Interviewer: The target is a luciferase domain-containing protein from Streptosporangiales, and the binder is a nanobody.

The target sequence is: MAGMTAWRRTAERHGPYVARAVAEFRSWPALAVSDTRRGPKFAVHGTEILRLSGADEVQVRLTAPAIDRLAPYLRECGQVQACPDRAWVAVQVDAEPDLDLLFALTSVAIKEHVA

The starting nanobody is: QVQLVESGGGLVQAGGSLRLSCAASGFNLLGMAVAWFRRAPGKEREFVAAIAFLDGETFYTDSVKGRFTISRDHAKNTVSLQMNSLRPEDTAVYYCATKRFGQEYSYWGQGTRVTVSA

Predicted starting complex, target first:
């Protein structure tokens, strides 16, 4: 009972693009999904690499070296912002091109955690 | 409004080189995978090469490895295919295609014709 209510409220708190991203990520074989009271967790080899940090925001654990390598390309993206934790970036996801970029960044994060 | 435009095709002798370009307008390639496919007369379309636009990872079909190089240019929002040591069997219409990660190729250009004469 309580878990089902929490799931409904969690889904209603996210914008449509974040909800679509979550649905897509559940289908990715490389992402281990565990459902918790606070929402789904997505991990690679036990390390959480995605955070559902706001209605229109997803954070991705790229690692500091990957962020440094990709910085020239990401600084031209207004939807990507630094996080206090230097291994993470925050992605604003409120349009179709934002999903394109989120999925590409998640693909990079996966590669950084399986290699 | 959203377009992929291939260019750089033409007639070249065996052993020669051509450079194909694929320019995207109306959308940004940064979050996409971009590929070249080709179709020779009477044959099915086949994969040639792909690049993950964000991080530059590349993939090639075996018959072009060592001869073709796919590359991207973030500033121009383009992908290129440098084709060296061309053979008559490389004769085809070459298509640029893009996809969102986790999905199938869904945007296709009109193609550019490459003819390699003996």
């Amino acid at each position: 009972m309580a878990g089902m209510t929490a799931w409904r409220r969690t889904a209603e708190r996210h914008g449509p693009y974040v909800a679509r991203a979550v649905a897509e990520f559940r289908s990715w074989p490389a992402l281990a999904v565990s459902d918790t009271r606070r929402g789904p967790k997505f991990a690679v080899h036990g390390t959480e690499i995605l955070r559902l940090s706001g209605a229109d925001e997803v954070q991705v654990r790229l690692t500091a070296p990957a962020i440094d390598r990709l910085a020239p390309y990401l600084r031209e993206c207004g939807q990507v912002q630094a996080c206090p934790d230097r291994a993470w970036v925050a992605v604003q996801v409120d349009a179709e091109p934002d999903l394109d970029l989120l999925f590409a960044l998640t693909s990079v994060a996966i590669k950084e955690h399986v290699a | 409004q959203v377009q992929l435009v291939e260019s750089g095709g033409g007639l070249v002798q065996a052993g020669g080189s051509l450079r194909l370009s694929c320019a995207a307008s109306g959308f940004n390639l940064l979050g996409m995978a971009v590929a070249w496919f080709r179709r020779a007369p009477g044959k099915e379309r086949e994969f040639v090469a792909a690049i993950a636009f964000l991080d530059g990872e590349t993939f090639y079909t075996d018959s072009v490895k060592g001869r073709f190089t796919i590359s991207r240019d973030h500033a121009k929002n383009t992908v290129s295919l440098q084709m060296n040591s061309l053979r008559p069997e490389d004769t085809a219409v070459y298509y640029c295609a893009t996809k969102r990660f986790g999905q199938e190729y869904s945007y296709w250009g009109q193609g550019t014709r490459v003819t390699v004469s003996a």

What is the site like?

Designer: It is mostly helical. Target Leu70, Tyr73, Leu101, Phe103, Ala104 and Val108 offer a largely nonpolar surface, accompanied by charged residues such as Glu96, Asp100 and Lys111. Numbering is sequential along each chain, with no antibody scheme. All structures here are computed, so every effect on binding is a prediction rather than a measurement.

Interviewer: The first round is E57Y, in CDR2. How does it fare?

Designer: Predicted affinity falls sharply. Binder Glu57 forms a salt bridge with target Lys111, while the tyrosine variant cannot be placed reliably on the target. Losing the charge and adding a bulky ring may both matter.

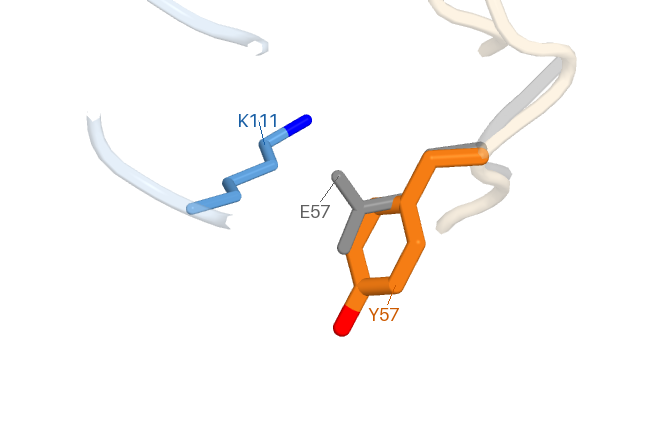
E57Y is shown with target Lys111, with the old side chain gray, the new one orange and target residues blue. Here and below, any dashes link polar atoms that lie close in one sampled model; the text follows the consensus of the predictions, so the two can differ.

Interviewer: What about L30I in CDR1 together with R100L in CDR3?

Designer: That pair is a poorer predicted binder. Binder Arg100 forms salt bridges with target Glu96 and Asp100, hydrogen-bonds to the Glu96 backbone, and lies against Leu99, Asp100 and Phe103. Leucine cannot supply those polar links. The nanobody sits differently, with its Leu100 against target Trp28, Phe103 and Ser107, and its residue 30 moving from target Leu101 to Tyr73. This round alone cannot divide the blame.

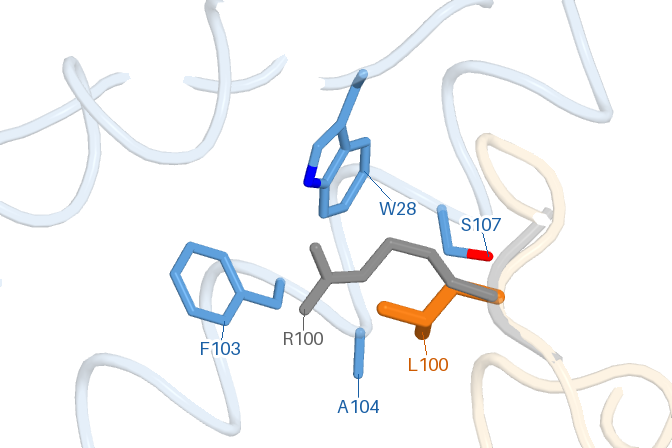
R100L is shown with target Trp28, Phe103, Ala104 and Ser107, the old binder laid onto the new pose.

Interviewer: And F101Y, in CDR3?

Designer: It comes out behind in the prediction. Binder Phe101 rests against target Phe103, Ala104 and Ser107, whereas tyrosine meets Trp28 and Ser107. Binder Met32 also loses target Asp100, and binder Arg100 loses target Phe103. The added hydroxyl may suit this largely nonpolar spot poorly, displacing the ring.

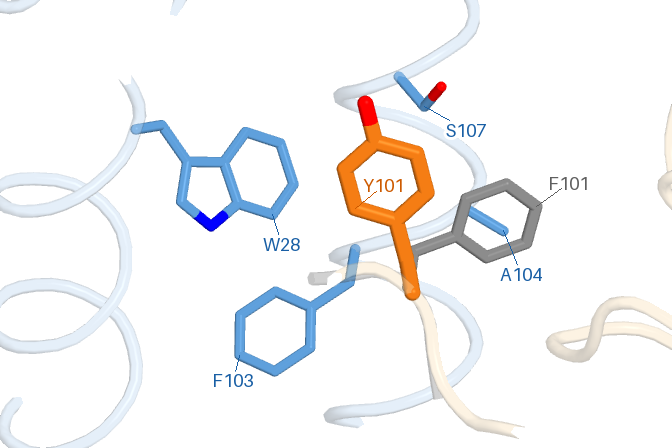
F101Y is shown with target Trp28, Phe103, Ala104 and Ser107.

Interviewer: Further along that loop, what does Q103N do?

Designer: It gives a much poorer predicted binder. Either amide side chain only grazes target Glu24, though the shorter one comes with a loss of contact between binder Met32 and target Asp100. The contacts don't explain so large a drop.

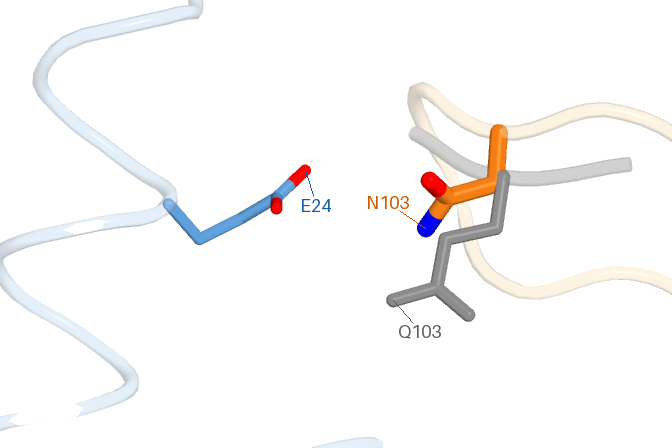
Q103N is shown with target Glu24.

Interviewer: How about its neighbor, with G102M?

Designer: Predicted affinity falls steeply. Binder Gly102 lightly brushes target Glu24 and Trp28, and with methionine no dependable arrangement emerges. There may be little room for a side chain, or the loop may need a backbone shape that glycine adopts more easily.

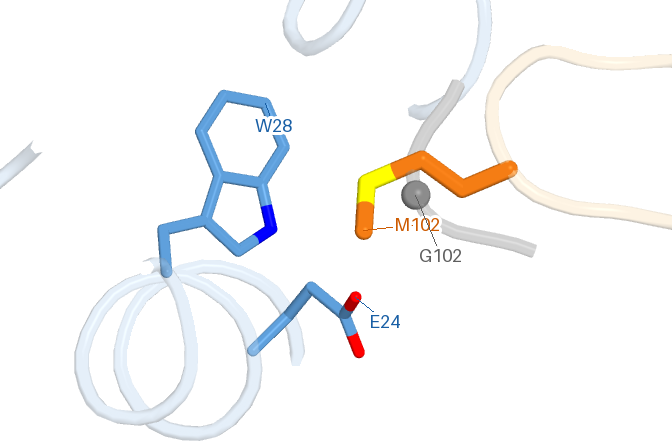
G102M is shown with target Glu24 and Trp28.

Interviewer: What happens with L30F and G102L together?

Designer: They come out far behind in the prediction. Binder Leu30 lies against target Leu101 beforehand, but the variant's placement is too uncertain to read contacts from. Both edits add bulk, so crowding at either position is plausible. The starting design remains the running best.

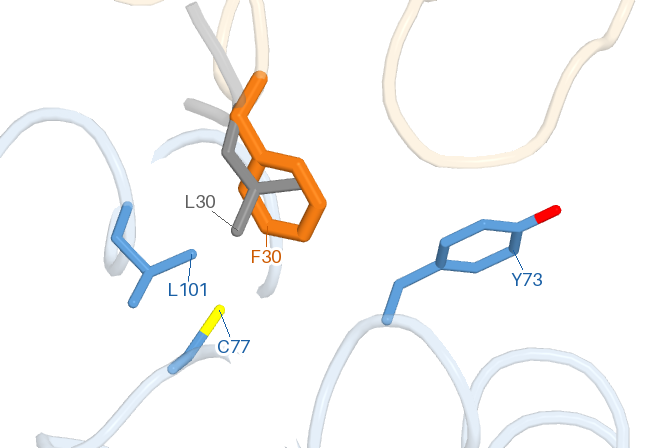
L30F is shown with target Tyr73, Cys77 and Leu101.

Interviewer: And L30I by itself?

Designer: Predicted affinity rises, and this becomes the running best. Where leucine rests on target Leu101, isoleucine makes glancing contact with Tyr73, Cys77 and Leu101. Branching closer to the backbone may suit CDR1, though such light contacts don't explain the gain. The result also points to R100L as the likely liability in the earlier pair.

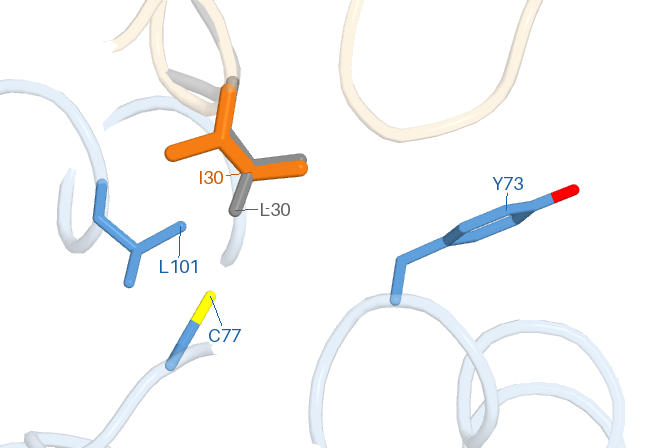
L30I is shown with target Tyr73, Cys77 and Leu101.

Interviewer: With L30I carried forward, what do F101V and Q103G do?

Designer: They make a better predicted binder, and both join the running best. Binder Val101 keeps the nonpolar contact with target Phe103 and Ala104 but no longer reaches Ser107. Binder residue 103 has no lasting contact as either glutamine or glycine. A compact side chain may fit well, or glycine may relax the loop, but this round cannot separate the two.

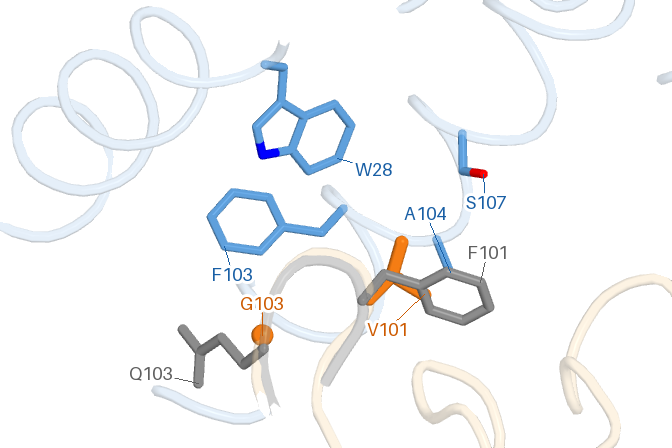
F101V and Q103G are shown with target Trp28, Phe103, Ala104 and Ser107.

Interviewer: Back in CDR1, how does M32L fare?

Designer: It comes out ahead in the prediction and is carried forward. Leucine sits against target Asp100, as methionine does. Binder Arg100 also regains its hydrogen bond to the target Glu96 backbone, which is present at the start but missing just before this edit. The less flexible leucine may help steady that part of the interface.

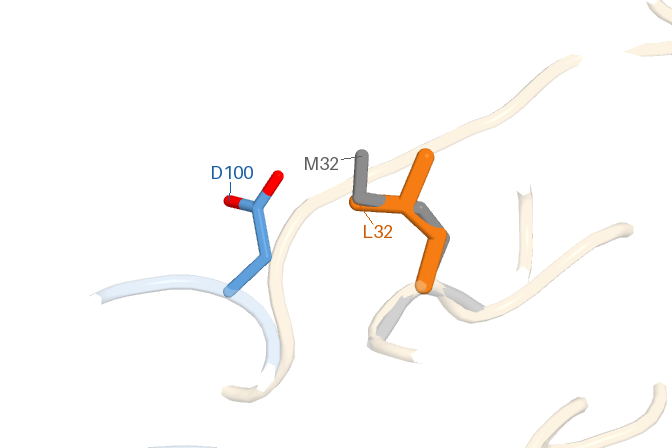
M32L is shown with target Asp100.

Interviewer: The running best now has L30I, M32L, F101V and Q103G. What does R100H do to it?

Designer: Predicted affinity falls. Histidine keeps only the contact with target Phe103, giving up the salt bridges to Glu96 and Asp100, the backbone hydrogen bond and the contact with Leu99. It is shorter and mostly uncharged. Arginine's reach and charge seem to outweigh any repulsion from nearby target Arg20.

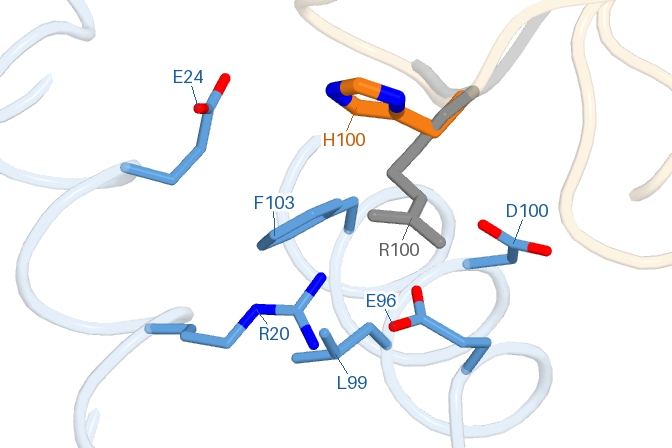
R100H is shown with target Arg20, Glu24, Glu96, Leu99, Asp100 and Phe103.

Interviewer: What about G102A?

Designer: The result is a poorer predicted binder. Alanine presses on target Trp28, which glycine only skims, and binder Ile30 settles against target Leu101. However, binder Arg100 loses its hydrogen bond to the target Glu96 backbone and its contact with Leu99. Even a methyl group seems to shift CDR3 at the arginine's expense.

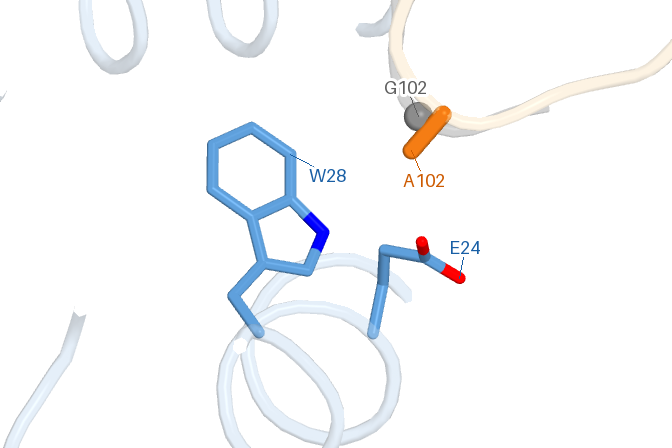
G102A is shown with target Glu24 and Trp28.

Interviewer: How does the round with E57D and V101F turn out?

Designer: Predicted affinity is essentially unchanged, so the running best stays. Binder Asp57 keeps the salt bridge to target Lys111, though without glutamate's packing against it. Binder Phe101 touches target Ser107 again, along with Phe103 and Ala104. Both edits may be neutral, which would hint that Q103G drives the earlier gain, but their effects could also cancel.

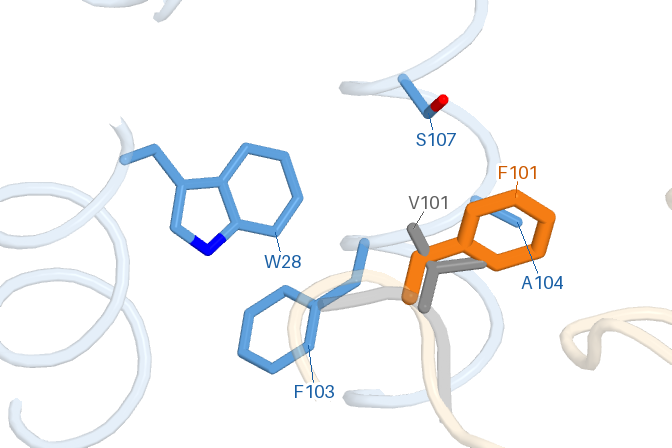
V101F is shown with target Trp28, Phe103, Ala104 and Ser107.

Interviewer: And R100D?

Designer: It comes out far behind in the prediction. The arginine's network disappears, leaving the binder's new aspartate in faint contact with target Asp100. A negative charge facing target Glu96 and Asp100 is probably repelled, which would explain why it costs more than histidine.

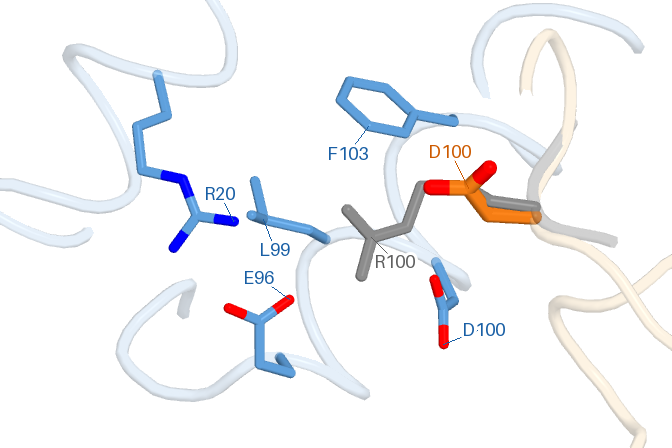
R100D is shown with target Arg20, Glu96, Leu99, Asp100 and Phe103.

Interviewer: What comes of E57I with G102R?

Designer: That is a much poorer predicted binder. Binder Ile57 still lies against target Lys111 but cannot pair with its charge. Binder Arg102 gains a salt bridge to target Glu24 and leans on Trp28, while binder Ile30 closes in on target Cys77 and Leu101. Yet binder Arg100 loses its backbone hydrogen bond to target Glu96. The new contacts apparently fail to repay the losses, and either edit could be responsible.

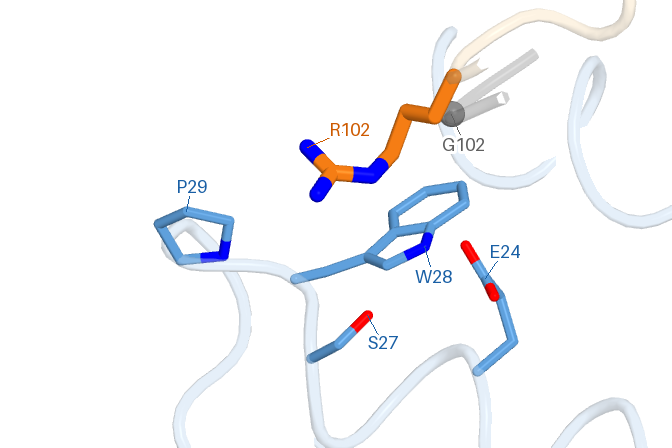
G102R is shown with target Glu24, Ser27, Trp28 and Pro29.

Interviewer: In CDR2, how does D55Y do?

Designer: Predicted affinity falls. Binder Asp55 touches target Val108 and forms a salt bridge with Lys111. Tyrosine lies against both and hydrogen-bonds to target Ser107, but it has no charge. Pairing with the lysine seems to be worth more than those additions.

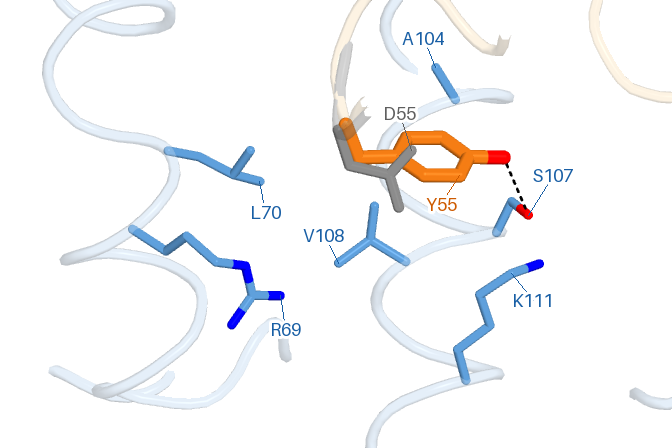
D55Y is shown with target Arg69, Leu70, Ala104, Ser107, Val108 and Lys111.

Interviewer: What about I30N and L32Y, both in CDR1?

Designer: Together they come out far behind in the prediction. In the running best, binder Ile30 grazes target Tyr73, Cys77 and Leu101, and binder Leu32 meets target Asp100. The variant has no trustworthy placement. Asparagine may be too polar for its surroundings, or tyrosine too large.

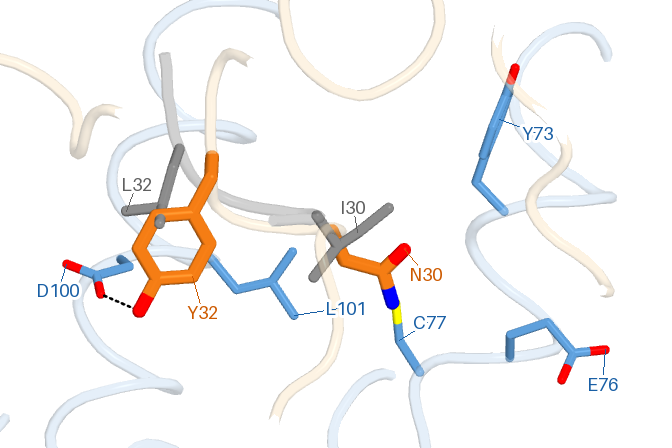
I30N and L32Y are shown with target Tyr73, Glu76, Cys77, Asp100 and Leu101.

Interviewer: And V101K with G102T, in CDR3?

Designer: Predicted affinity falls a long way. Binder Lys101 keeps target Phe103 and hydrogen-bonds to Ser107, but loses Ala104. Binder Thr102 meets target Glu24 and Phe103, and binder Ile30 gains firmer contact with target Leu101. Meanwhile, binder Arg100 loses target Leu99, Phe103 and the hydrogen bond to the Glu96 backbone. A charge on a nonpolar patch, a side chain replacing glycine, or both may be distorting the loop.

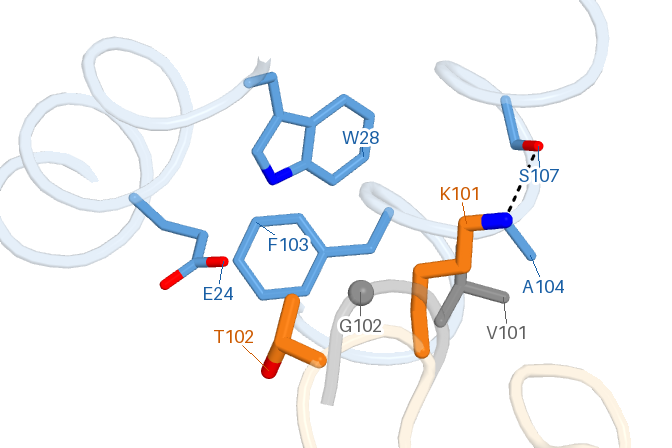
V101K and G102T are shown with target Glu24, Trp28, Phe103, Ala104 and Ser107.

Interviewer: Which design is best overall?

Designer: The one with L30I, M32L, F101V and Q103G. It is a far better predicted binder than the start, and its interface is modeled with confidence.

Its sequence is: QVQLVESGGGLVQAGGSLRLSCAASGFNLIGLAVAWFRRAPGKEREFVAAIAFLDGETFYTDSVKGRFTISRDHAKNTVSLQMNSLRPEDTAVYYCATKRVGGEYSYWGQGTRVTVSA

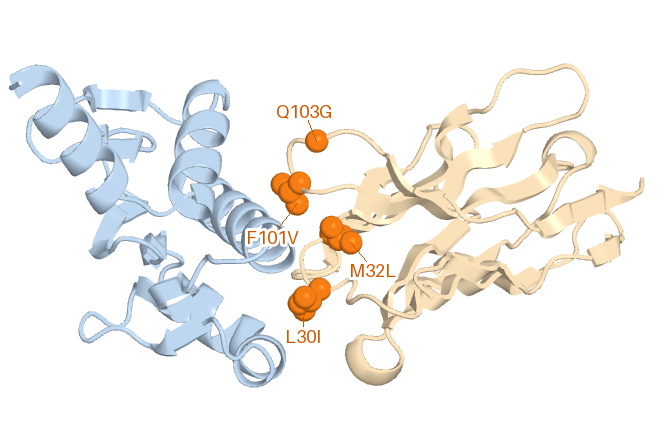
The whole final complex is shown with the target pale blue, the binder pale orange and side chains that differ from the start as orange spheres.

Interviewer: So what does this target want from a binder?

Designer: The predictions favor matched charges around a nonpolar center. On the binder, that means arginine at 100, reaching target Glu96 and Asp100, and acidic residues at 55 and 57, pairing with target Lys111. Binder position 101 suits a hydrophobic side chain, valine or perhaps equally phenylalanine, against target Phe103 and Ala104. Binder Leu54 covers target Leu70, Ala104 and Leu105, and framework His74 meets target Tyr73, though neither is varied here.

The predictions also favor isoleucine at binder position 30, leucine at 32 and glycine at 102, with glycine at 103 supported only as part of a pair. They disfavor removing or reversing the paired charges, putting polar groups at 101, and adding any of the side chains tried at 102. Extra contacts tend not to pay when they cost a salt bridge or disturb binder Arg100.